# A helical minibinder against a biotin carboxyl carrier protein

The starting design was a 93-residue minibinder that rested mainly through helices 2 and 4 on the biotin carboxyl carrier protein subunit of acetyl-CoA carboxylase from Klebsiella pneumoniae. All structures, and all effects on binding judged from them, were computed rather than measured.

Target: MSEVKSKVPGVVDEVKAAVGDKIEKGQPIVILEAMKMKMPVASPEAGVLKSLEVNAGDRVNPGMVLFEIAAE

Starting design: GPPPLPPLSPEELQERIERIERAPDFEDAMVETIALFEELERRGEARQSEESLVQLVKLFEFLRRRYPGFAESSEGRYREIKRRRRAKARSLQ

Folding the sequences together gives this model.
Amino acid sequence: MSEVKSKVPGVVDEVKAAVGDKIEKGQPIVILEAMKMKMPVASPEAGVLKSLEVNAGDRVNPGMVLFEIAAE
Amino acid sequence: GPPPLPPLSPEELQERIERIERAPDFEDAMVETIALFEELERRGEARQSEESLVQLVKLFEFLRRRYPGFAESSEGRYREIKRRRRAKARSLQ
């Protein structure tokens, strides 16, 4: 199981998957907006989206967990 | 709190740009580019020289060629830095 954390301060612009979805390695799950740029945060591995810890509009800081993937 | 730092010199900016150009992938390039713009904001973006704005435009053009997703990720910022470069060029004439 992998926790995926933000590396930047920003605001969640979009969440692109739902808990229970089958996820591919490299699939974007969350889009952050920081410094007027949109940063896709992708899953590092294939699996199932186990949890979403953020919603669109939430402010995030480095180290905050965004989502968890249960590896297959 | 401490006083604002002076603007990055063109030489200092070039060092940061080269670090971004050496990033191993899109995520690292994005993280470092965001960090650069955070620092530029702390130092007062309005104080950026035309030379520095040209350097930033060239960086964004490099990243847009290197990474297919960078154009979409950077559209707003890219347009802004080009606009500011044009404004600086007019004020010098």
């Amino acid at each position: 199981m992998s926790e995926v954390k933000s590396k930047v301060p920003g605001v969640v612009d979009e969440v692109k998957a739902a808990v229970g979805d089958k996820i591919e390695k490299g699939q974007p799950i969350v889009i952050l907006e920081a410094m007027k740029m949109k940063m896709p945060v992708a899953s590092p591995e294939a699996g199932v989206l186990k949890s979403l810890e953020v919603n669109a509009g939430d402010r995030v800081n480095p180290g905050m967990v965004l989502f968890e993937i249960a590896a297959e | 709190g401490p006083p604002p730092l002076p603007p990055l010199s063109p030489e200092e900016l070039q060092e940061r740009i080269e670090r971004i150009e050496r990033a191993p992938d899109f995520e690292d390039a994005m993280v470092e580019t965001i960090a650069l713009f955070e620092e530029l904001e702390r130092r007062g973006e309005a104080r950026q020289s035309e030379e520095s704005l040209v350097q930033l435009v060239k960086l964004f053009e490099f990243l847009r060629r290197r990474y297919p997703g960078f154009a979409e990720s950077s559209e707003g910022r890219y347009r802004e830095i080009k606009r500011r470069r044009r404004a600086k060029a007019r004020s010098l004439q």

Helix 2 lay across the target's Lys7–Pro9 loop and its Ala34–Pro40 stretch, which includes three methionines. Helix 3 reached target Met37, and helix 4 hydrogen-bonded to the nearby target backbone. Each mutant was built from and compared with the reference, the best design up to that point. Residues below belong to the binder unless marked as the target's.

## Around target Met37 and Lys38

The first mutant had threonine in place of Ser9, leucine in place of Phe37 and leucine in place of Val57. Only Phe37 had steadily touched the target, at Met35 and Met37. Predicted affinity rose, and this mutant became the reference. Leu37 kept both contacts, Met30 and Phe70 reached target Met37, and Arg77 gained a backbone hydrogen bond with target Lys36, while Thr33 and Ile34 lost some packing. The smaller leucine may have let its neighbours settle, though no mutation was tested alone.

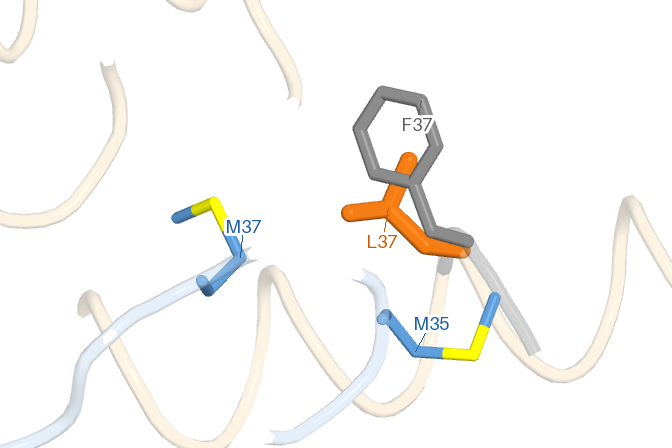
Leucine (orange) in place of Phe37 (gray), beside target Met35 and Met37 (blue). Each close-up shows one of several predicted models, with close polar atoms joined by dashes; the text goes by what most predictions agree on, which may be fewer bonds.

Next came glutamine in place of Phe60, lysine in place of Ser73 and glutamine in place of Arg77. Phe60 had touched target Met37, Ser73 had hydrogen-bonded to the backbone of target Lys38, and Arg77 had lain along target Met35–Met37. The mutant underperformed badly in silico. No reliable binding arrangement emerged, leaving the cause unresolved.

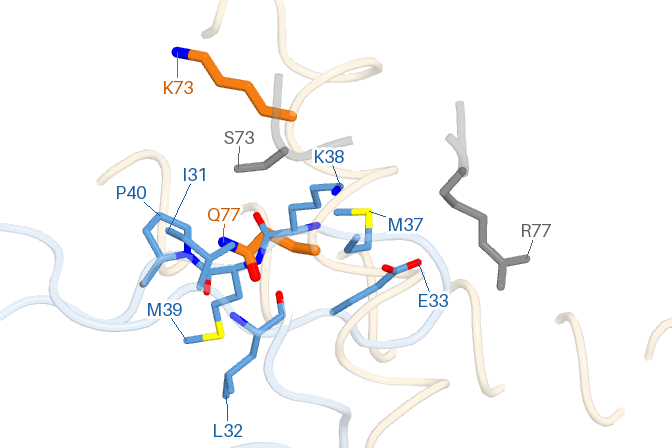
Glutamine in place of Arg77 and lysine in place of Ser73, overlaid on the reference pose near target Glu33, Met37, Lys38 and Pro40.

Tyrosine in place of Phe60 and isoleucine in place of Ser73 revisited the contacts with target Met37 and Lys38. Predicted affinity fell sharply, and the binder could not be placed with confidence. Isoleucine lacks serine's hydroxyl, so a lost hydrogen bond may have contributed.

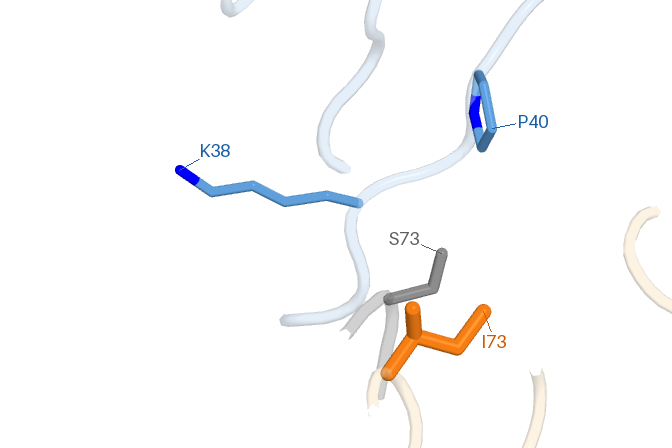
Isoleucine in place of Ser73, near target Lys38 and Pro40.

Another mutant combined valine in place of Ile34, glutamine in place of Leu37 and glycine in place of Ser73. Ile34 had touched target Val8, Ala34, Met37 and Met39; Leu37, target Met35 and Met37; and Ser73, target Lys38. A large drop in predicted affinity followed. Val34 missed target Met39, Gln37 missed target Met37, and Gly73 kept only the backbone-to-backbone bond. Reduced nonpolar cover and the missing hydroxyl were both plausible causes.

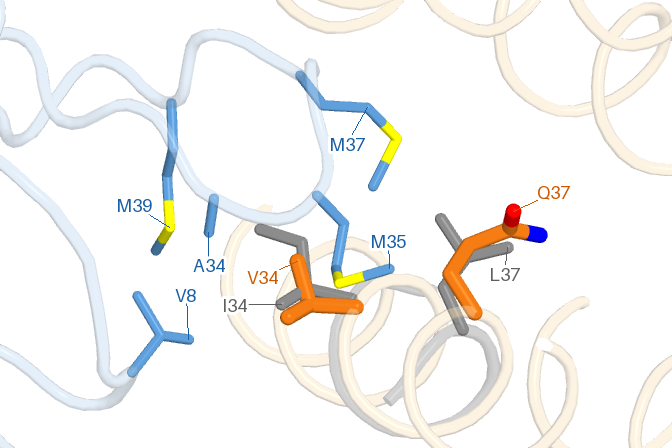
Valine in place of Ile34 and glutamine in place of Leu37, with target Val8, Met35, Met37 and Met39.

Valine in place of Ile34 was then paired with leucine in place of Phe60, altering two neighbours of target Met37. This pair also underperformed heavily in silico. Val34 again fell short of target Met39, and Leu60 made no lasting target contact, suggesting an underfilled interface.

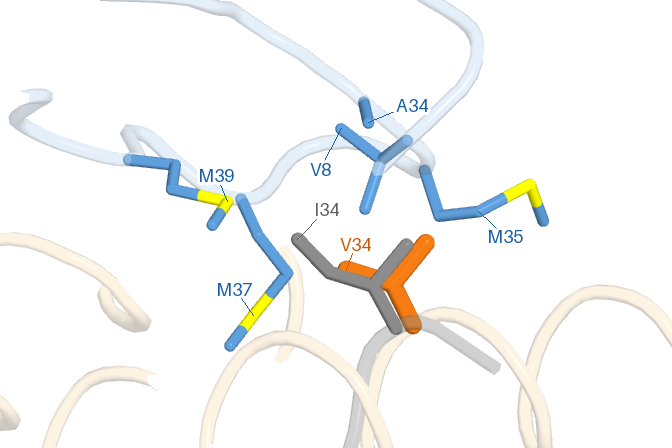
Valine in place of Ile34, among target Val8, Ala34, Met35, Met37 and Met39.

## Helices 2 and 4 along the target's methionines

Isoleucine in place of Val31, tyrosine in place of Thr33 and glutamine in place of Arg77 came together. Val31 had met target Lys7, Val8 and Met39, Thr33 had grazed target Met37, and Arg77 had spanned target Met35–Met37. Predicted affinity fell steeply. Ile31 kept its contacts, while Gln77 lost target Met35. Tyr33 pressed on target Met37 as Phe60 lost it, so the new ring may have displaced the old one.

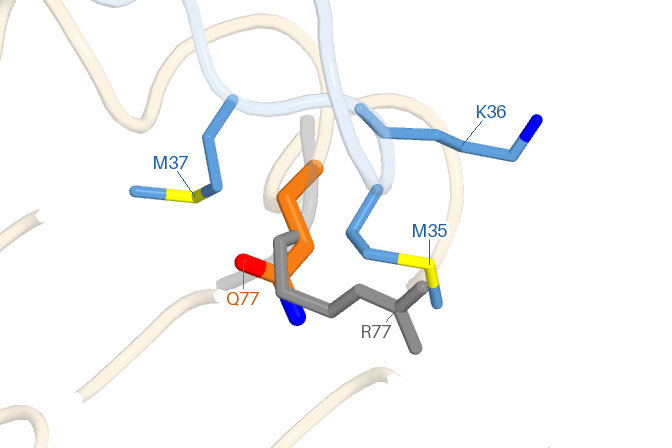
Glutamine in place of Arg77, beside target Met35, Lys36 and Met37.

Glutamate in place of Asp28 and valine in place of Glu41 changed residues that had brushed target Lys7 and leaned on target Met35, respectively. In silico, the mutant greatly underperformed the reference. It gave no dependable pose, so contacts could not explain the loss.

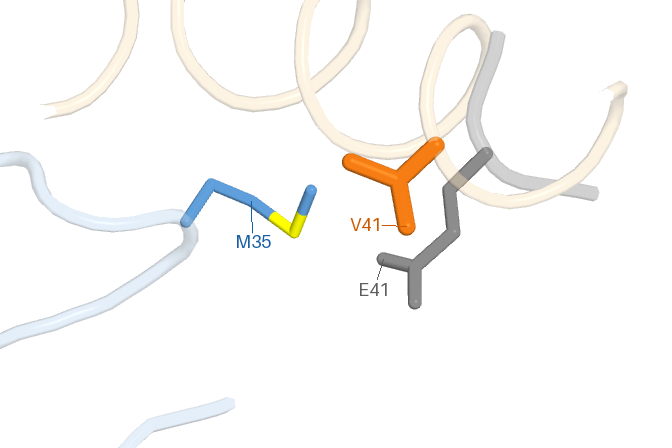
Valine in place of Glu41, overlaid on the reference pose by target Met35.

The next mutant carried leucine in place of Met30 and isoleucine in place of Glu80. Met30 had touched target Met37 and Met39, and Glu80 had formed a salt bridge with target Lys36. Predicted affinity plunged, and the binder's position became uncertain. Branched leucine may have fitted between the methionines less readily, but its effect could not be separated from that of Ile80.

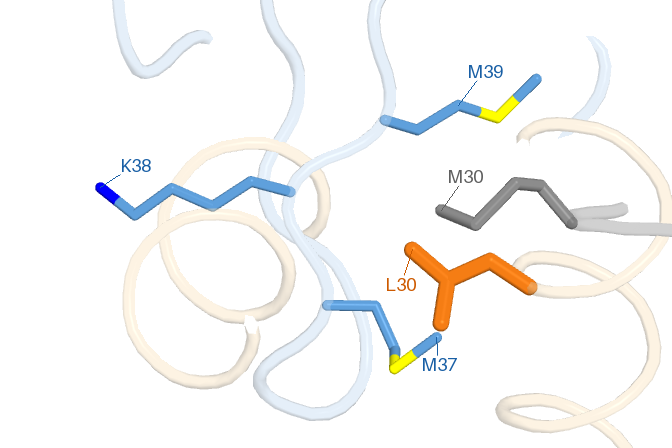
Leucine in place of Met30, overlaid on the reference pose by target Met37, Lys38 and Met39.

Lysine in place of Glu38, aspartate in place of Glu41 and leucine in place of Phe60 followed. Both glutamates had touched target Met35, Glu38 also target Pro9, and Phe60 target Met37. The mutant underperformed in silico. Lys38 and Asp41 still met target Met35 and Glu27 gained target Met39, but Lys38 missed target Pro9 and Leu60 missed target Met37. The lost packing probably outweighed the gain.

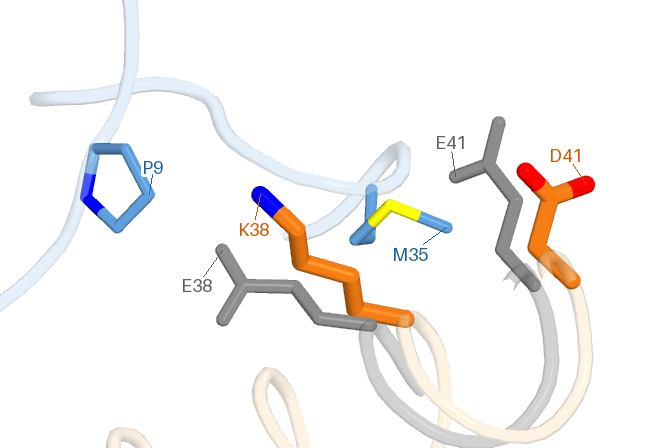
Lysine in place of Glu38 and aspartate in place of Glu41, near target Pro9 and Met35.

On helix 4, threonine went in place of Phe70, a neighbour of target Met37, and valine in place of Arg77, which had hydrogen-bonded to target Met35 and Lys36. Predicted affinity fell far below the reference's. Val77 made neither bond, and Thr70, Ile34 and Ser74 all lacked contact with target Met37. Losing the ring while adding two β-branched residues, which suit helices poorly, may have shifted the helix.

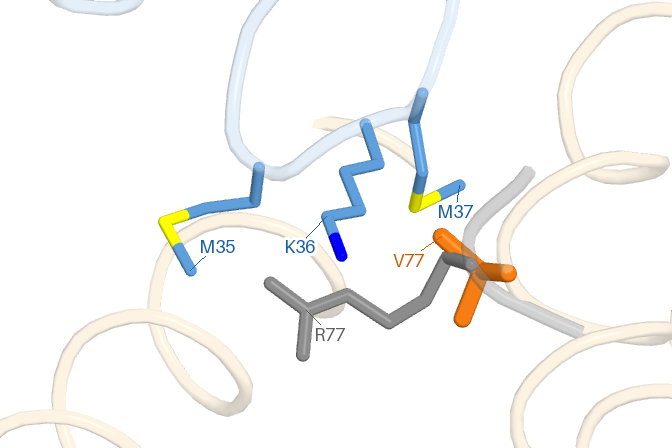
Valine in place of Arg77, with target Met35, Lys36 and Met37.

## The charged rim and the nonpolar centre

One mutant brought arginine in place of Glu27 and tryptophan in place of both Phe60 and Ser74. Glu27 had made a salt bridge with target Lys7, and the other two had flanked target Met37. It underperformed severely in silico, with no trustworthy pose. Repulsion from the lysine and crowding around the methionine were both possible.

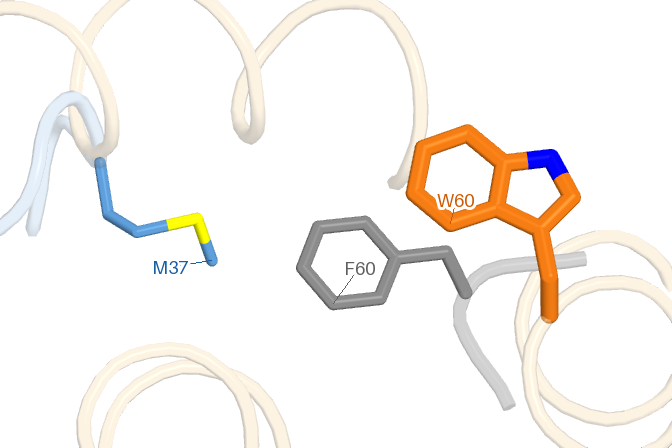
Tryptophan in place of Phe60, overlaid on the reference pose by target Met37.

Glutamate in place of Asp28 returned with isoleucine in place of Glu38 and methionine in place of Glu80. Asp28 had skimmed target Lys7, Glu38 had covered target Pro9 and Met35, and Glu80 had paired with target Lys36. Predicted affinity was about unchanged, and the reference stayed. Glu28 made no steady contact, while Ile38 and Met80 preserved the packing. The salt bridge to target Lys36 therefore seemed dispensable in this combination.

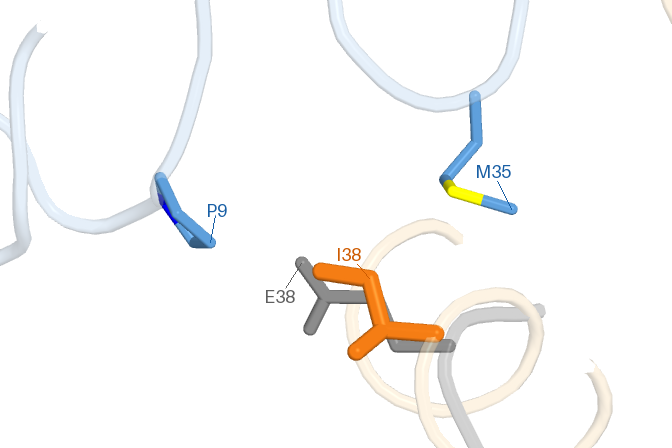
Isoleucine in place of Glu38, beside target Pro9 and Met35.

Phenylalanine in place of Met30, arginine in place of Glu38 and methionine in place of Arg77 were tried together. The old residues had touched, in turn, target Met37 and Met39, target Pro9 and Met35, and target Met35–Met37. Predicted affinity fell. All three replacements kept those neighbours, and Phe30 added target Lys38. However, target Met37 lost Ile34, Leu37 and Ser74 while gaining Thr33, perhaps because the new ring disturbed its surroundings.

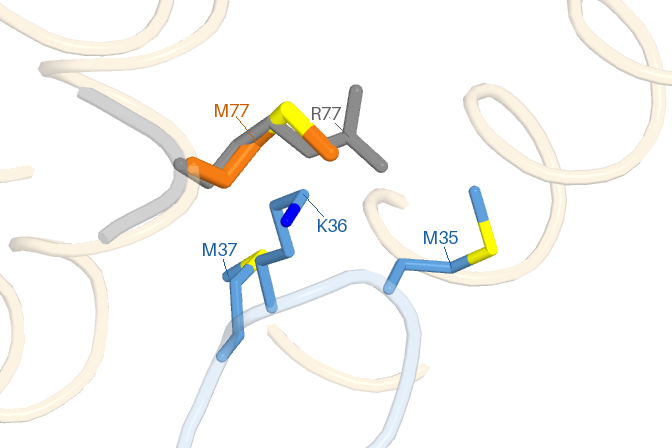
Methionine in place of Arg77, along target Met35, Lys36 and Met37.

Methionine in place of Arg77 was also combined with leucine in place of Ile34 and arginine in place of Glu41. Arg77 and Glu41 had shared target Met35, and Ile34 had touched target Val8, Ala34, Met37 and Met39. This mutant roughly matched the reference in silico and was not kept. Leu34 traded target Met39 for target Met35, Arg41 touched target Met35, and Glu38 lost its contacts. Met77 retained the backbone bond to target Lys36. Apparently neither arginine at 77 nor contact between position 34 and target Met39 was essential.

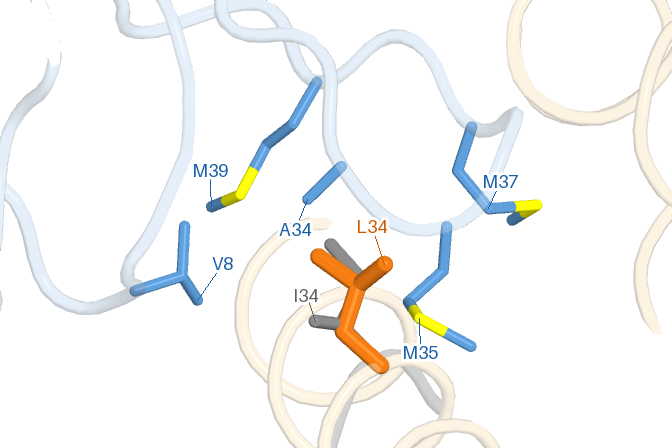
Leucine in place of Ile34, among target Val8, Ala34, Met35, Met37 and Met39.

Aspartate in place of Glu27 and alanine in place of Phe60 shortened partners of target Lys7 and Met37, respectively. Predicted affinity dropped greatly, and no convincing complex formed. Aspartate may have reached the lysine poorly, and alanine may have left a cavity.

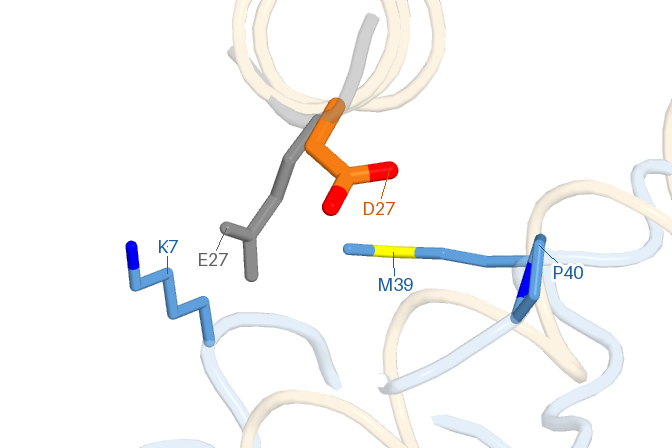
Aspartate in place of Glu27, overlaid on the reference pose near target Lys7, Met39 and Pro40.

## Around target Met35 and the Lys7–Pro9 loop

Lysine in place of Glu41 and glutamine in place of Phe60 altered contacts with target Met35 and Met37, respectively. The mutant underperformed by a wide margin in silico, and its placement was unreliable. This fitted a preference for phenylalanine at 60, although Lys41 could have contributed.

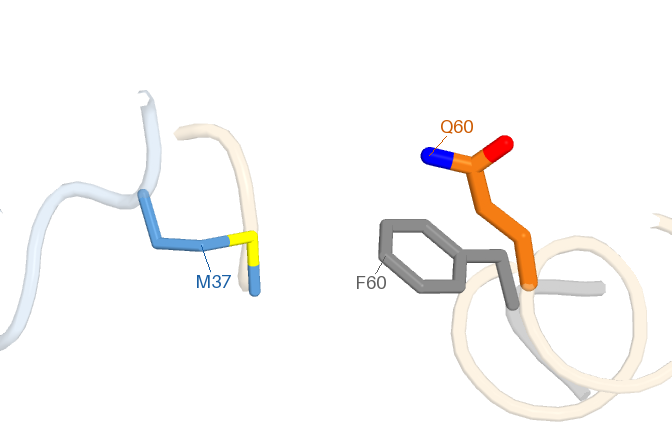
Glutamine in place of Phe60, overlaid on the reference pose by target Met37.

Arginine in place of Glu41 was then paired with alanine in place of Arg77. Glu41 had touched target Met35, while Arg77 had covered target Met35–Met37 and hydrogen-bonded to the backbone there. The mutant outperformed the reference in silico and replaced it. Arg41 lay against target Met35. Ala77 lost that residue but kept target Lys36 and Met37, including the backbone bond. No new contact explained the gain; alanine's compactness and strong helix preference may have helped.

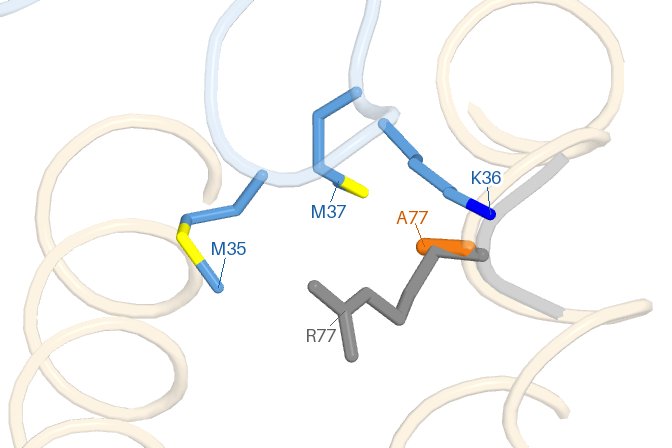
Alanine in place of Arg77, beside target Met35, Lys36 and Met37.

The new reference received tyrosine in place of Val31 and aspartate in place of Glu38. Val31 had sat against target Lys7, Val8 and Met39, and Glu38 against target Pro9 and Met35. Predicted affinity fell sharply. Asp38 kept its contacts, but Tyr31 missed target Val8, and Glu27 lost its salt bridge with target Lys7. The bulky ring probably disrupted the fit against this loop.

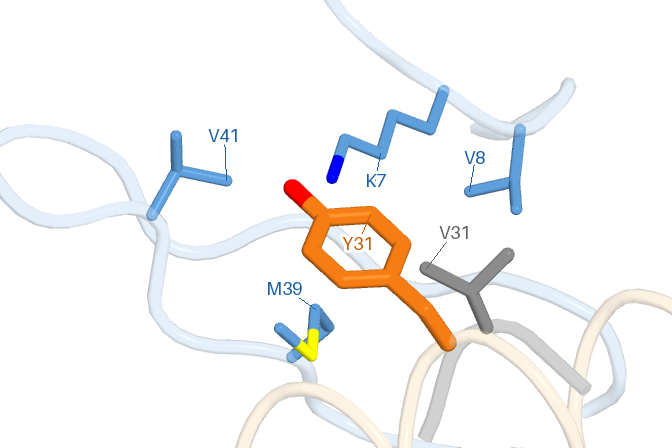
Tyrosine in place of Val31, near target Lys7, Val8, Met39 and Val41.

## The whole interface

The best design carried threonine in place of Ser9, leucine in place of Phe37 and of Val57, arginine in place of Glu41 and alanine in place of Arg77. It outperformed the starting design in silico, with a confidently predicted interface.

Final design: GPPPLPPLTPEELQERIERIERAPDFEDAMVETIALLEELRRRGEARQSEESLVQLLKLFEFLRRRYPGFAESSEGAYREIKRRRRAKARSLQ

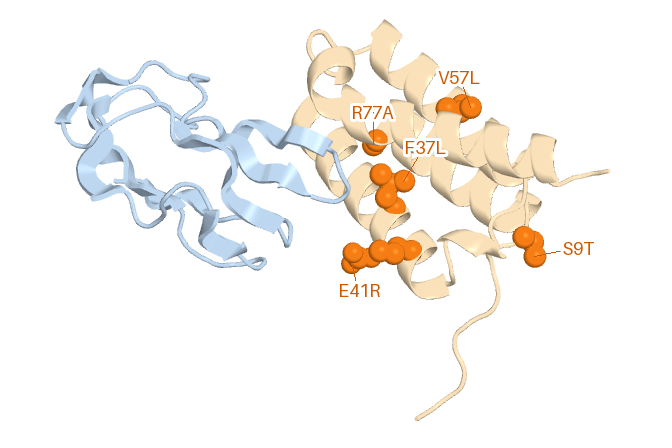
The final complex, with the target pale blue, the binder pale orange and the side chains that differ from the start as orange spheres.

The predictions favoured a close, largely nonpolar fit around target Met35, Met37 and Met39. That meant flexible Met30, compact Val31, isoleucine or leucine at 34, leucine at 37, and phenylalanines at 60 and 70. Every mutant lacking Phe60 underperformed in silico, though all mutations came in combinations, so each preference remained an inference.

Along the backbone of target Lys36–Lys38, they favoured small residues: Ser73 and Ala77 for hydrogen bonds, and Ser74 for packing. At the rim, they favoured Glu27 opposite target Lys7 and, alongside Ala77, a long arginine at 41 against target Met35. Phe26 covered target Pro40 but was never varied, while positions 38 and 80 accepted nonpolar replacements that preserved packing. The changes to avoid, by these predictions, were shrinking Ile34, making the centre polar, putting large rings at 30, 31, 33 or 74, and placing β-branched residues on the contact face of helix 4.